Substitutions in an antibody Fv against an Okeania DNA-binding protein

The target was a DNA-binding protein from an unclassified Okeania: MSRISKIQTKGKIDRQVYLKGTVESKAPFLETGAYELTDDTGSIWIFTKAELPEVGTEITIKGRISYQSIVVPELGNQDVGDFYVEEIERVEVENQNQEENEQQ

The starting binder was an antibody Fv: VH: EVQLVESGGGLVQPGGSLRLSCAASGFTDNNGWIHWVRQAPGKGLEWLGEIYPLIGRTDYADSVKGRFTISADTSKNTAYLQMNSLRAEDTAVYYCAREEQIGQFYTLGYWGQGTLVTVSS VL: DIQMTQSPSSLSASVGDRVTITCRASQDIYDELAWYQQKPGKAPKLLIYSASYLESGVPSRFSGSGSGTDFTLTISSLQPEDFATYYCQQDYGNPYTFGQGTKVEIK

A model of the two together, with the target as the first chain:
Amino acid sequence: MSRISKIQTKGKIDRQVYLKGTVESKAPFLETGAYELTDDTGSIWIFTKAELPEVGTEITIKGRISYQSIVVPELGNQDVGDFYVEEIERVEVENQNQEENEQQ
Amino acid sequence: EVQLVESGGGLVQPGGSLRLSCAASGFTDNNGWIHWVRQAPGKGLEWLGEIYPLIGRTDYADSVKGRFTISADTSKNTAYLQMNSLRAEDTAVYYCAREEQIGQFYTLGYWGQGTLVTVSS
Amino acid sequence: DIQMTQSPSSLSASVGDRVTITCRASQDIYDELAWYQQKPGKAPKLLIYSASYLESGVPSRFSGSGSGTDFTLTISSLQPEDFATYYCQQDYGNPYTFGQGTKVEIK
Repeated sequence: MSRISKIQTKGKIDRQVYLKGTVESKAPFLETGAYELTDDTGSIWIFTKAELPEVGTEITIKGRISYQSIVVPELGNQDVGDFYVEEIERVEVENQNQEENEQQ
Repeated sequence: EVQLVESGGGLVQPGGSLRLSCAASGFTDNNGWIHWVRQAPGKGLEWLGEIYPLIGRTDYADSVKGRFTISADTSKNTAYLQMNSLRAEDTAVYYCAREEQIGQFYTLGYWGQGTLVTVSS
Repeated sequence: DIQMTQSPSSLSASVGDRVTITCRASQDIYDELAWYQQKPGKAPKLLIYSASYLESGVPSRFSGSGSGTDFTLTISSLQPEDFATYYCQQDYGNPYTFGQGTKVEIK
């Protein structure tokens, strides 16, 4: 289980990670959508083709780290882009008292 | 063989500038973060900053922000530490380091031998 | 910034002794802690990552424990080659920060 802040500071493009957090907001698109996943370390956008989860839901996902470059000519072609996650699999949290955790 | 080699250290006057190099070899790819860490004589370790060479993203410790700049040249598998406005307290051995390639890749498993920077009149 | 406090700052021990070094974080860092060994004139060498996992090639007499804010490095039977300075380091967040170090001297 990766902490969300680590993706922002140590993220590696195309690395697969497991994230757990609470859905803080969502943005639907035509065939896809995005939702903001938050843990106690930070927040990150998750892009998905699956049904968007309800705000306030706690979920665990498997995703792939990606990076969106945003080059601003007015800032001397500085890249103000950021990391995001593409959802591969939505893993439900079944029973918190009985869940066996995989150790890293 | 995986290896990091620092170079470019030496004697410099206060207010001067110096550029250190960190040459990386033997890694399976360039998909990793390069870190700079220094150690003043007889003192502990201080993290200075990092770079992700594939996109050039950096971060810095407050103690060096604005004076030091980290960059990378992926065609040479080399990261750089540009140090400006040097002060006596910047005297240290400067290491570059990289996270593990397998397992826990946030921890600094690879270190160079270090290069000495002396800032003195 | 997350401050890391090591104790003791130095210790002397005999070959075969059990040595314990502690490290305290100024906030919860979960298991995001590493231990390093540094011999004079050499770079730090990673011993323990994620609080308790032994790095490849490190002797099994080294072990780490703890979570949250309190962490311990243990050398179960001190050997002459273990004369060194030991550092803890949190990798929970930037900036990475190190403890002040513990110098282990052989009597």

The site was rich in positive charge. It ran from the target's N-terminus through R3, a helix bearing K6 and K10, and a loop bearing K12 and I13, into a strand with R15, V17 and Y18. Y67 and F83 offered an aromatic patch. Numbering is sequential along each chain; antibody residues are marked heavy or light, and unmarked residues are the target's. All structures and binding effects described here were computed, not measured.

Round 1 tried heavy G32T + heavy R57Y. The glycine had grazed K12, and the arginine had brushed the surface around Y67 and F83. When these were introduced, predicted binding weakened greatly against the starting design. The variant could not be placed reliably, so contacts offered no explanation.

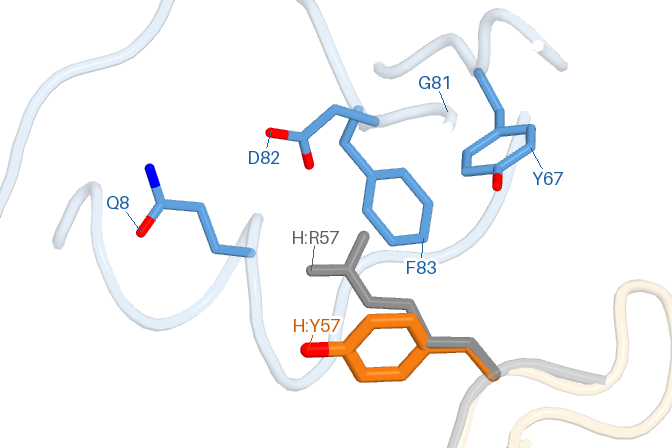
Heavy R57Y laid onto the earlier pose near Q8, Y67 and F83, with the old side chain gray, the new one orange and target residues blue. Dashes in these pictures mark polar contacts in a single prediction; some don't hold up in repeat predictions, and the text doesn't count them.

Round 2 combined heavy Y52W + heavy E99D + light Y30S + light Y92W. Heavy Y52 had lain against K12, I13 and F83 and hydrogen-bonded to the I13 backbone, while heavy E99 paired with K12. Both light tyrosines had touched R3, and light Y30 also bonded to D40. Swapping these in gave a weaker predicted binder. The pose shifted, heavy W52 lacked the backbone bond, and light S30 lost contact, although heavy D99 kept the salt bridge. The missing tyrosine contacts may have outweighed a new bond from the light W92 backbone to R3.

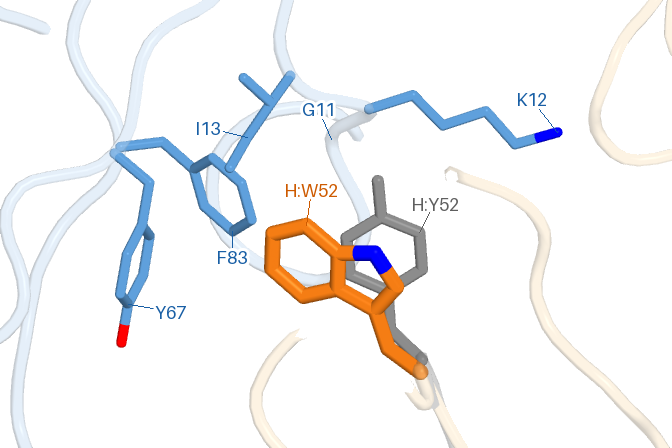
Heavy Y52W beside K12, I13, Y67 and F83.

Round 3 made heavy E99L + heavy Y106F. The glutamate had formed a salt bridge with K12, and the tyrosine had rested on K6 and K10. The variant's computed affinity, set against the running best, came out about even, and the pair was not kept. Heavy L99 lay against K10, and heavy F106 retained the ring's contacts. Lysine has a long hydrocarbon stem, and covering it may have offset the lost charge pair.

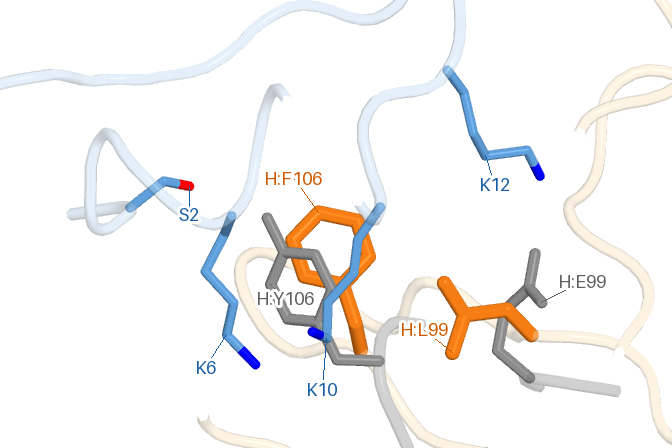
Heavy E99L + heavy Y106F among K6, K10 and K12.

Round 4 introduced heavy W33E + light Y53A. The tryptophan had touched T9, K10, K12 and F83 and bonded to the backbone of K10 and G11; the tyrosine had no lasting contact. In predicted binding, the pair made the design inferior to the running best. Heavy E33 formed salt bridges with K10 and K12, but these apparently could not replace the indole's broad surface and backbone bonds.

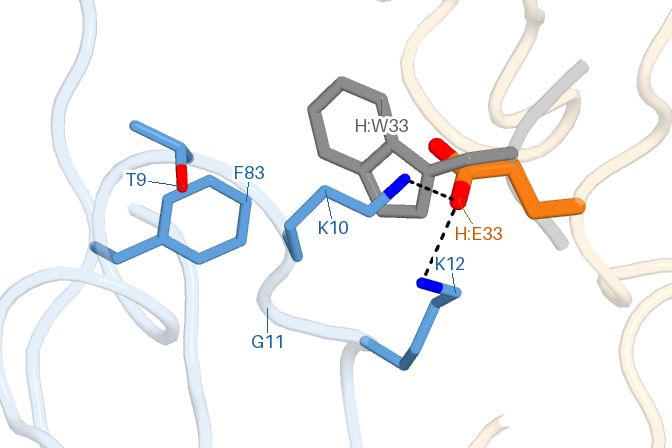
Heavy W33E beside T9, K10, G11, K12 and F83.

Round 5 tested heavy F105Y + heavy Y106K + light E32P + light Y96F. Heavy F105 had no stable partner, heavy Y106 and light Y96 had flanked K10, and light E32 had paired with R3 and K6. With these introduced, modelled binding fell sharply. No dependable pose emerged. Removing an acid and adding a lysine beside a basic helix was plausibly unfavorable, though no single substitution could be blamed.

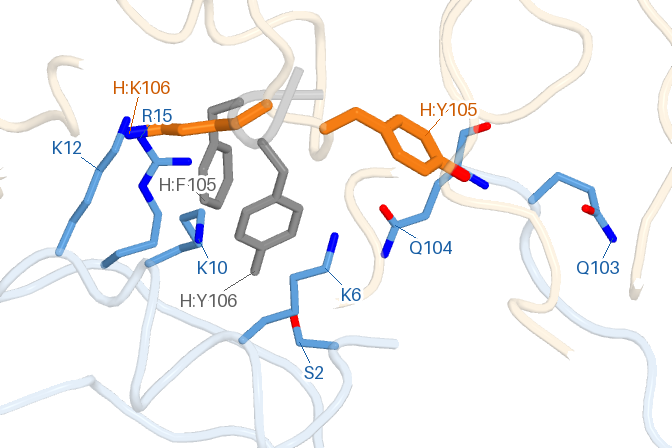
Heavy F105Y + heavy Y106K laid onto the earlier pose near K6, K10, K12 and R15.

Round 6 tried heavy Q101F + light Y92F. The glutamine had only skimmed R15, and the tyrosine had leaned on R3. With the pair swapped in, the design ended up a stronger predicted binder and became the running best. Heavy F101 settled against K12 and R15, light F92 merely grazed S5 and K6, and heavy Q104 reached M1. A ring covering long basic side chains was a likely benefit, but the substitutions were not tested apart.

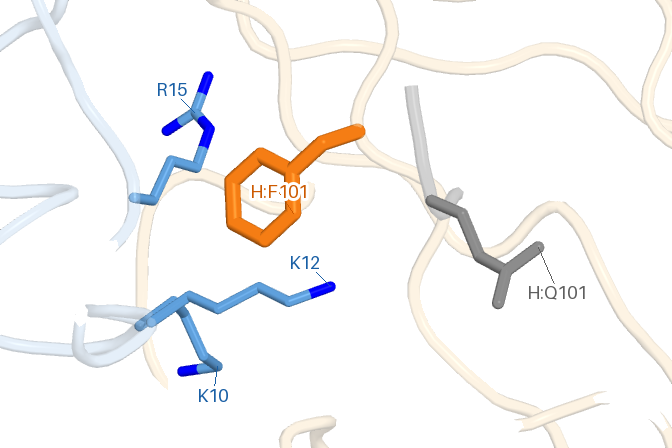
Heavy Q101F near K10, K12 and R15, with the old binder laid onto the new pose.

Round 7 made heavy R57L + light Y30W. The arginine had brushed the aromatic patch; the tyrosine had touched R3, D40 and T41 and bonded to the D40 backbone. Computed affinity came out far behind the running best. Heavy L57 met Y67 and F83, while light W30 kept R3 and T41 but lost D40. Heavy Y52 also left F83, and the heavy N31 backbone lost its bond to K12, suggesting that the new nonpolar contact displaced better interactions.

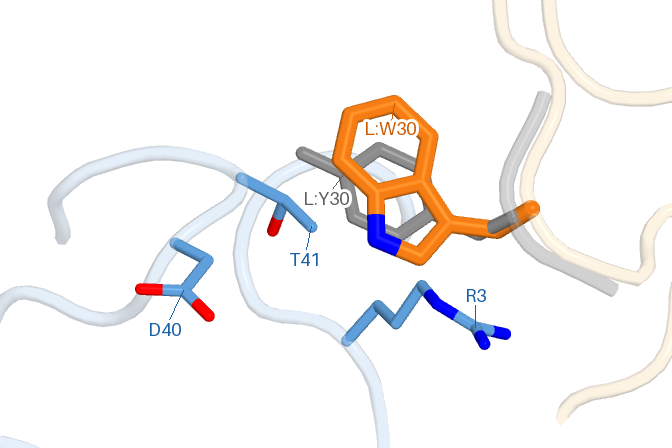
Light Y30W beside R3, D40 and T41.

Round 8 paired heavy G32A + heavy Y106F. The glycine now had no persistent contact, and the tyrosine had rested on K6 and K10. In modelled binding, the pair made the design superior to the running best, and both were carried forward. Heavy A32 grazed K12, heavy F106 extended its contacts to K12, and heavy W33, heavy Y52 and heavy E99 closed against that lysine too. This snugger enclosure may have explained the gain.

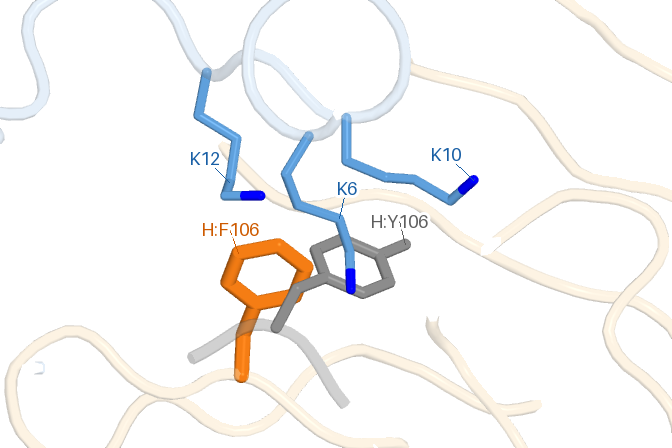
Heavy Y106F beside K6, K10 and K12.

Round 9 introduced heavy G103D + heavy F105T. The glycine backbone had bonded to R15, whereas the phenylalanine had no regular partner. Once these were introduced, predicted binding weakened. Neither new residue engaged the target, and heavy F101 slipped off K12. A change in the shape of the third heavy-chain loop was one possible cause.

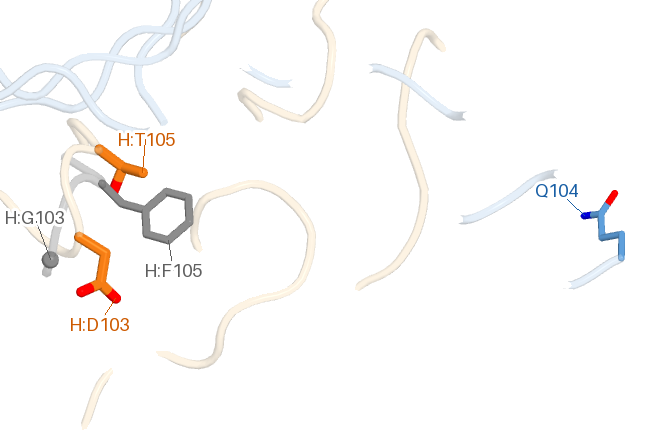
Heavy G103D + heavy F105T with the target's Q104.

Round 10 tested heavy Q104L + light E32L. The glutamine had bonded to the M1 backbone, and the glutamate had bridged R3 and K6. Swapping in the leucines left a much weaker predicted binder. Its placement was uncertain, but neither leucine side chain could have supplied those polar interactions.

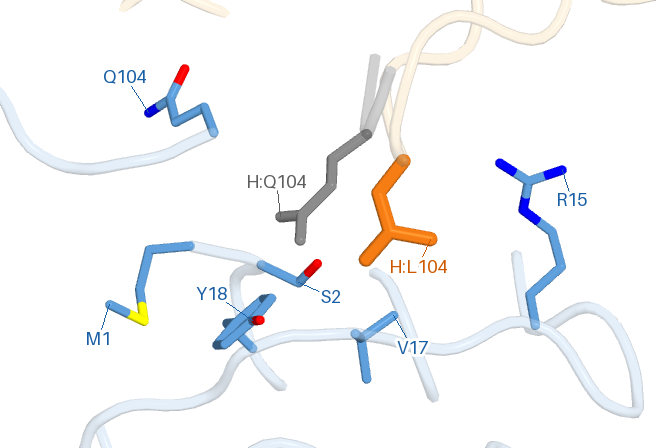
Heavy Q104L laid onto the earlier pose near M1, S2, V17 and Y18.

Round 11 combined heavy E99L + heavy G103D + heavy G109L + light G93K. Heavy E99 had paired with K12 and the heavy G103 backbone had bonded to R15; the other glycines had no lasting contact. The variant's predicted affinity came out ahead, and it became the running best. Of the new residues, only heavy L99 held a contact, against K10. Elsewhere, heavy D29 gained a salt bridge with R15 and heavy N31 regained K12, so the benefit may have been partly indirect. Heavy E99L and heavy G103D had each appeared in a discarded variant, a sign that context mattered.

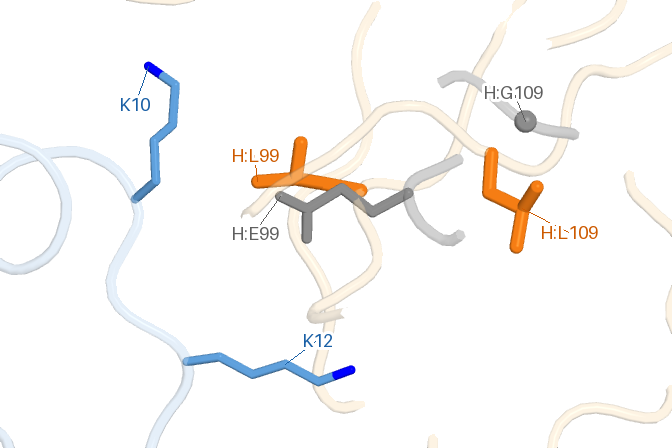
Heavy E99L + heavy G109L with K10 and K12.

Round 12 made heavy D29Q + light N94I. The aspartate had paired with R15, and the asparagine had hydrogen-bonded to K10. In expected binding, these left the design far inferior to the running best. Both positions lost contact, and the salt bridge from heavy E50 to K10 also vanished. Depriving these basic residues of polar partners was the probable cost.

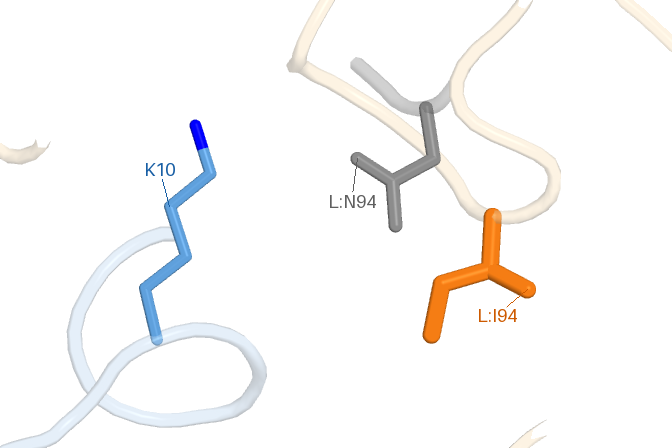
Light N94I beside K10.

Round 13 tried heavy N31V + heavy Y52A + heavy E100Q + heavy Q104M. The asparagine and tyrosine had bonded to the I13 backbone, and the glutamate had paired with K12. The glutamine had bonded to S2 and the backbone of Q16 and Y18. When all four were introduced, computed binding dropped steeply. No trustworthy pose was found; the combined removal of polar groups and a charge was a plausible reason.

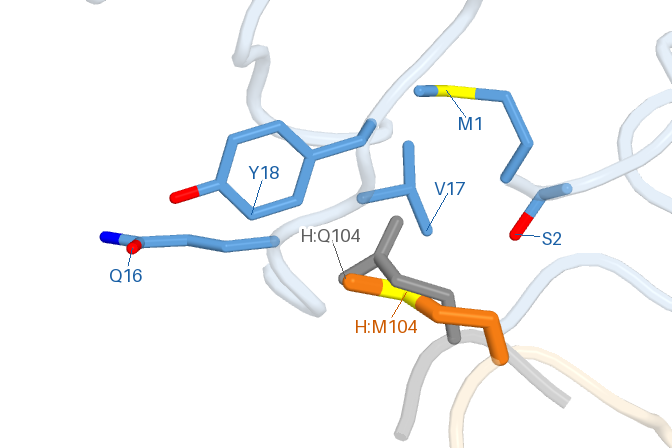
Heavy Q104M near M1, S2, Q16, V17 and Y18.

Round 14 introduced heavy Y52M + light Y96Q. Heavy Y52 had touched I13 and F83 and bonded to the I13 backbone, while light Y96 lay against K10. With these swapped in, the design ended up a far weaker predicted binder. Heavy M52 retained only nonpolar contact with I13, and light Q96 scarcely reached K10. Flexible chains seemed poor replacements for these rings.

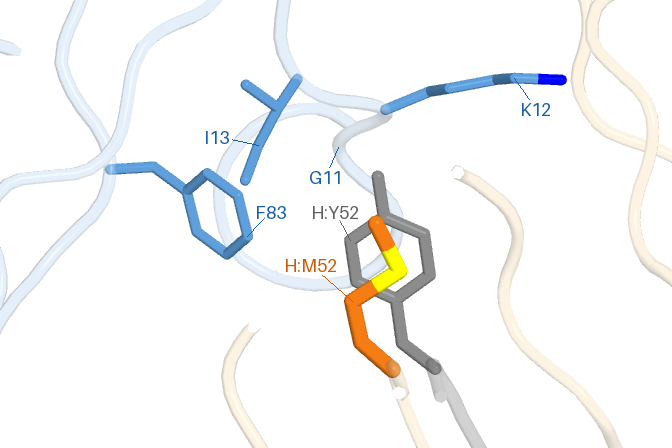
Heavy Y52M beside G11, K12, I13 and F83.

Round 15 tested heavy L99Y + light F92L. The leucine had touched K10 and the phenylalanine T41. Modelled affinity, set against the running best, came out behind. Heavy Y99 kept K10 and added a hydrogen bond to K6, but light L92 left T41, heavy I55 left F83, and heavy Q104 no longer lay against V17 and Y18. These scattered losses probably outweighed the added bond.

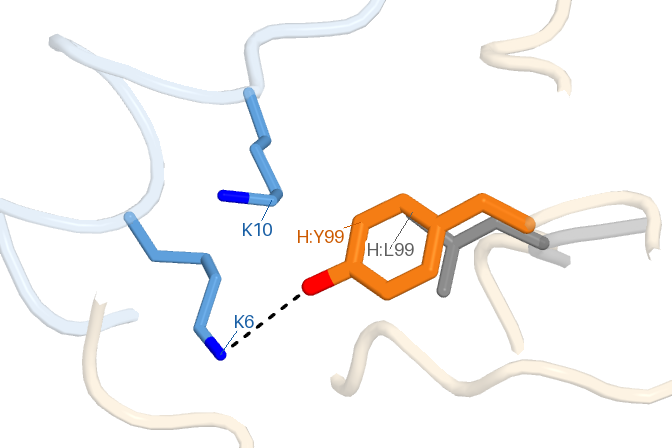
Heavy L99Y beside K6 and K10.

Round 16 made heavy E50Q + heavy F106D. The glutamate had paired with K10, and the ring had covered K6, I7 and K10. In predicted binding, the pair made the design inferior to the running best. Heavy Q50 bonded to the T9 backbone, and heavy D106 touched K10 and paired with R15, which heavy D29 released. The new salt bridge thus appeared only to replace an existing one, while contact with the helix shrank.

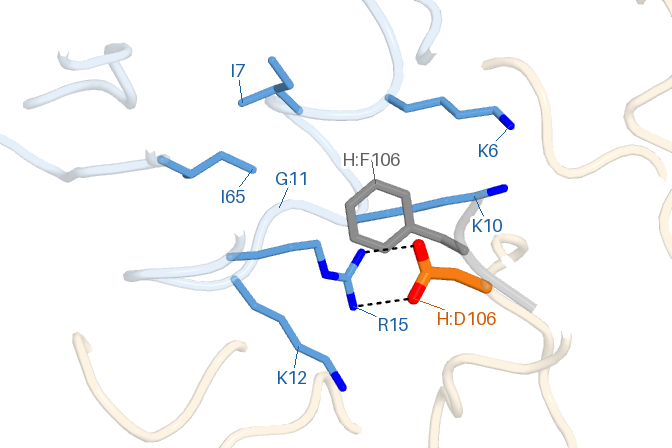
Heavy F106D among K6, I7, K10, K12 and R15.

The best design overall came from round 11 and was predicted to bind far better than the start. It carried heavy G32A + heavy E99L + heavy Q101F + heavy G103D + heavy Y106F + heavy G109L + light Y92F + light G93K.

Its sequence was: VH: EVQLVESGGGLVQPGGSLRLSCAASGFTDNNAWIHWVRQAPGKGLEWLGEIYPLIGRTDYADSVKGRFTISADTSKNTAYLQMNSLRAEDTAVYYCARLEFIDQFFTLLYWGQGTLVTVSS VL: DIQMTQSPSSLSASVGDRVTITCRASQDIYDELAWYQQKPGKAPKLLIYSASYLESGVPSRFSGSGSGTDFTLTISSLQPEDFATYYCQQDFKNPYTFGQGTKVEIK

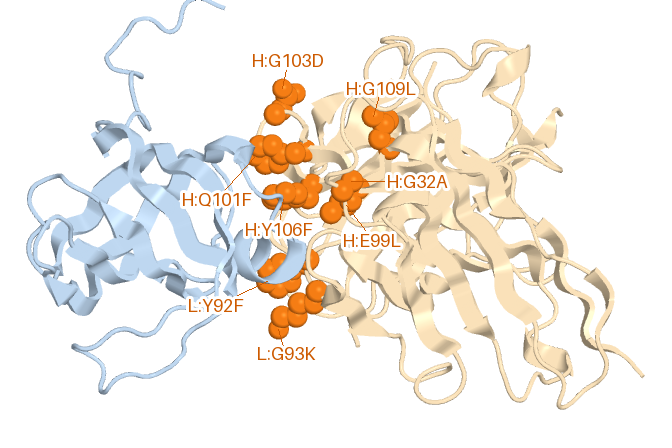
The whole final complex, with the target pale blue, the binder pale orange and side chains that differ from the start as orange spheres.

Because substitutions always came in groups, preferences at single positions remained inferences. The predictions favored meeting the target's basic residues at both tip and stem. Acids served the tips: heavy D29 at R15, heavy E50 at K10, heavy E100 at K12, and light D31, light E32 and light D91 around R3 and K6. Nonpolar or aromatic side chains lay alongside, with heavy W33, heavy L99, heavy F106 and light Y96 around K10, heavy F101 on R15, and light Y30 on R3. The favored design also kept hydrogen bonds to the target backbone from heavy N31, heavy W33, heavy Y52 and heavy Q104, and to K10 from light N94, while heavy I55 covered the aromatic patch. The predictions disfavored variants that traded the ring of heavy W33 or heavy F106 for an acid, replaced heavy Y52 or light Y30 even with tryptophan, or put nonpolar residues in place of light E32, light N94 or heavy Q104.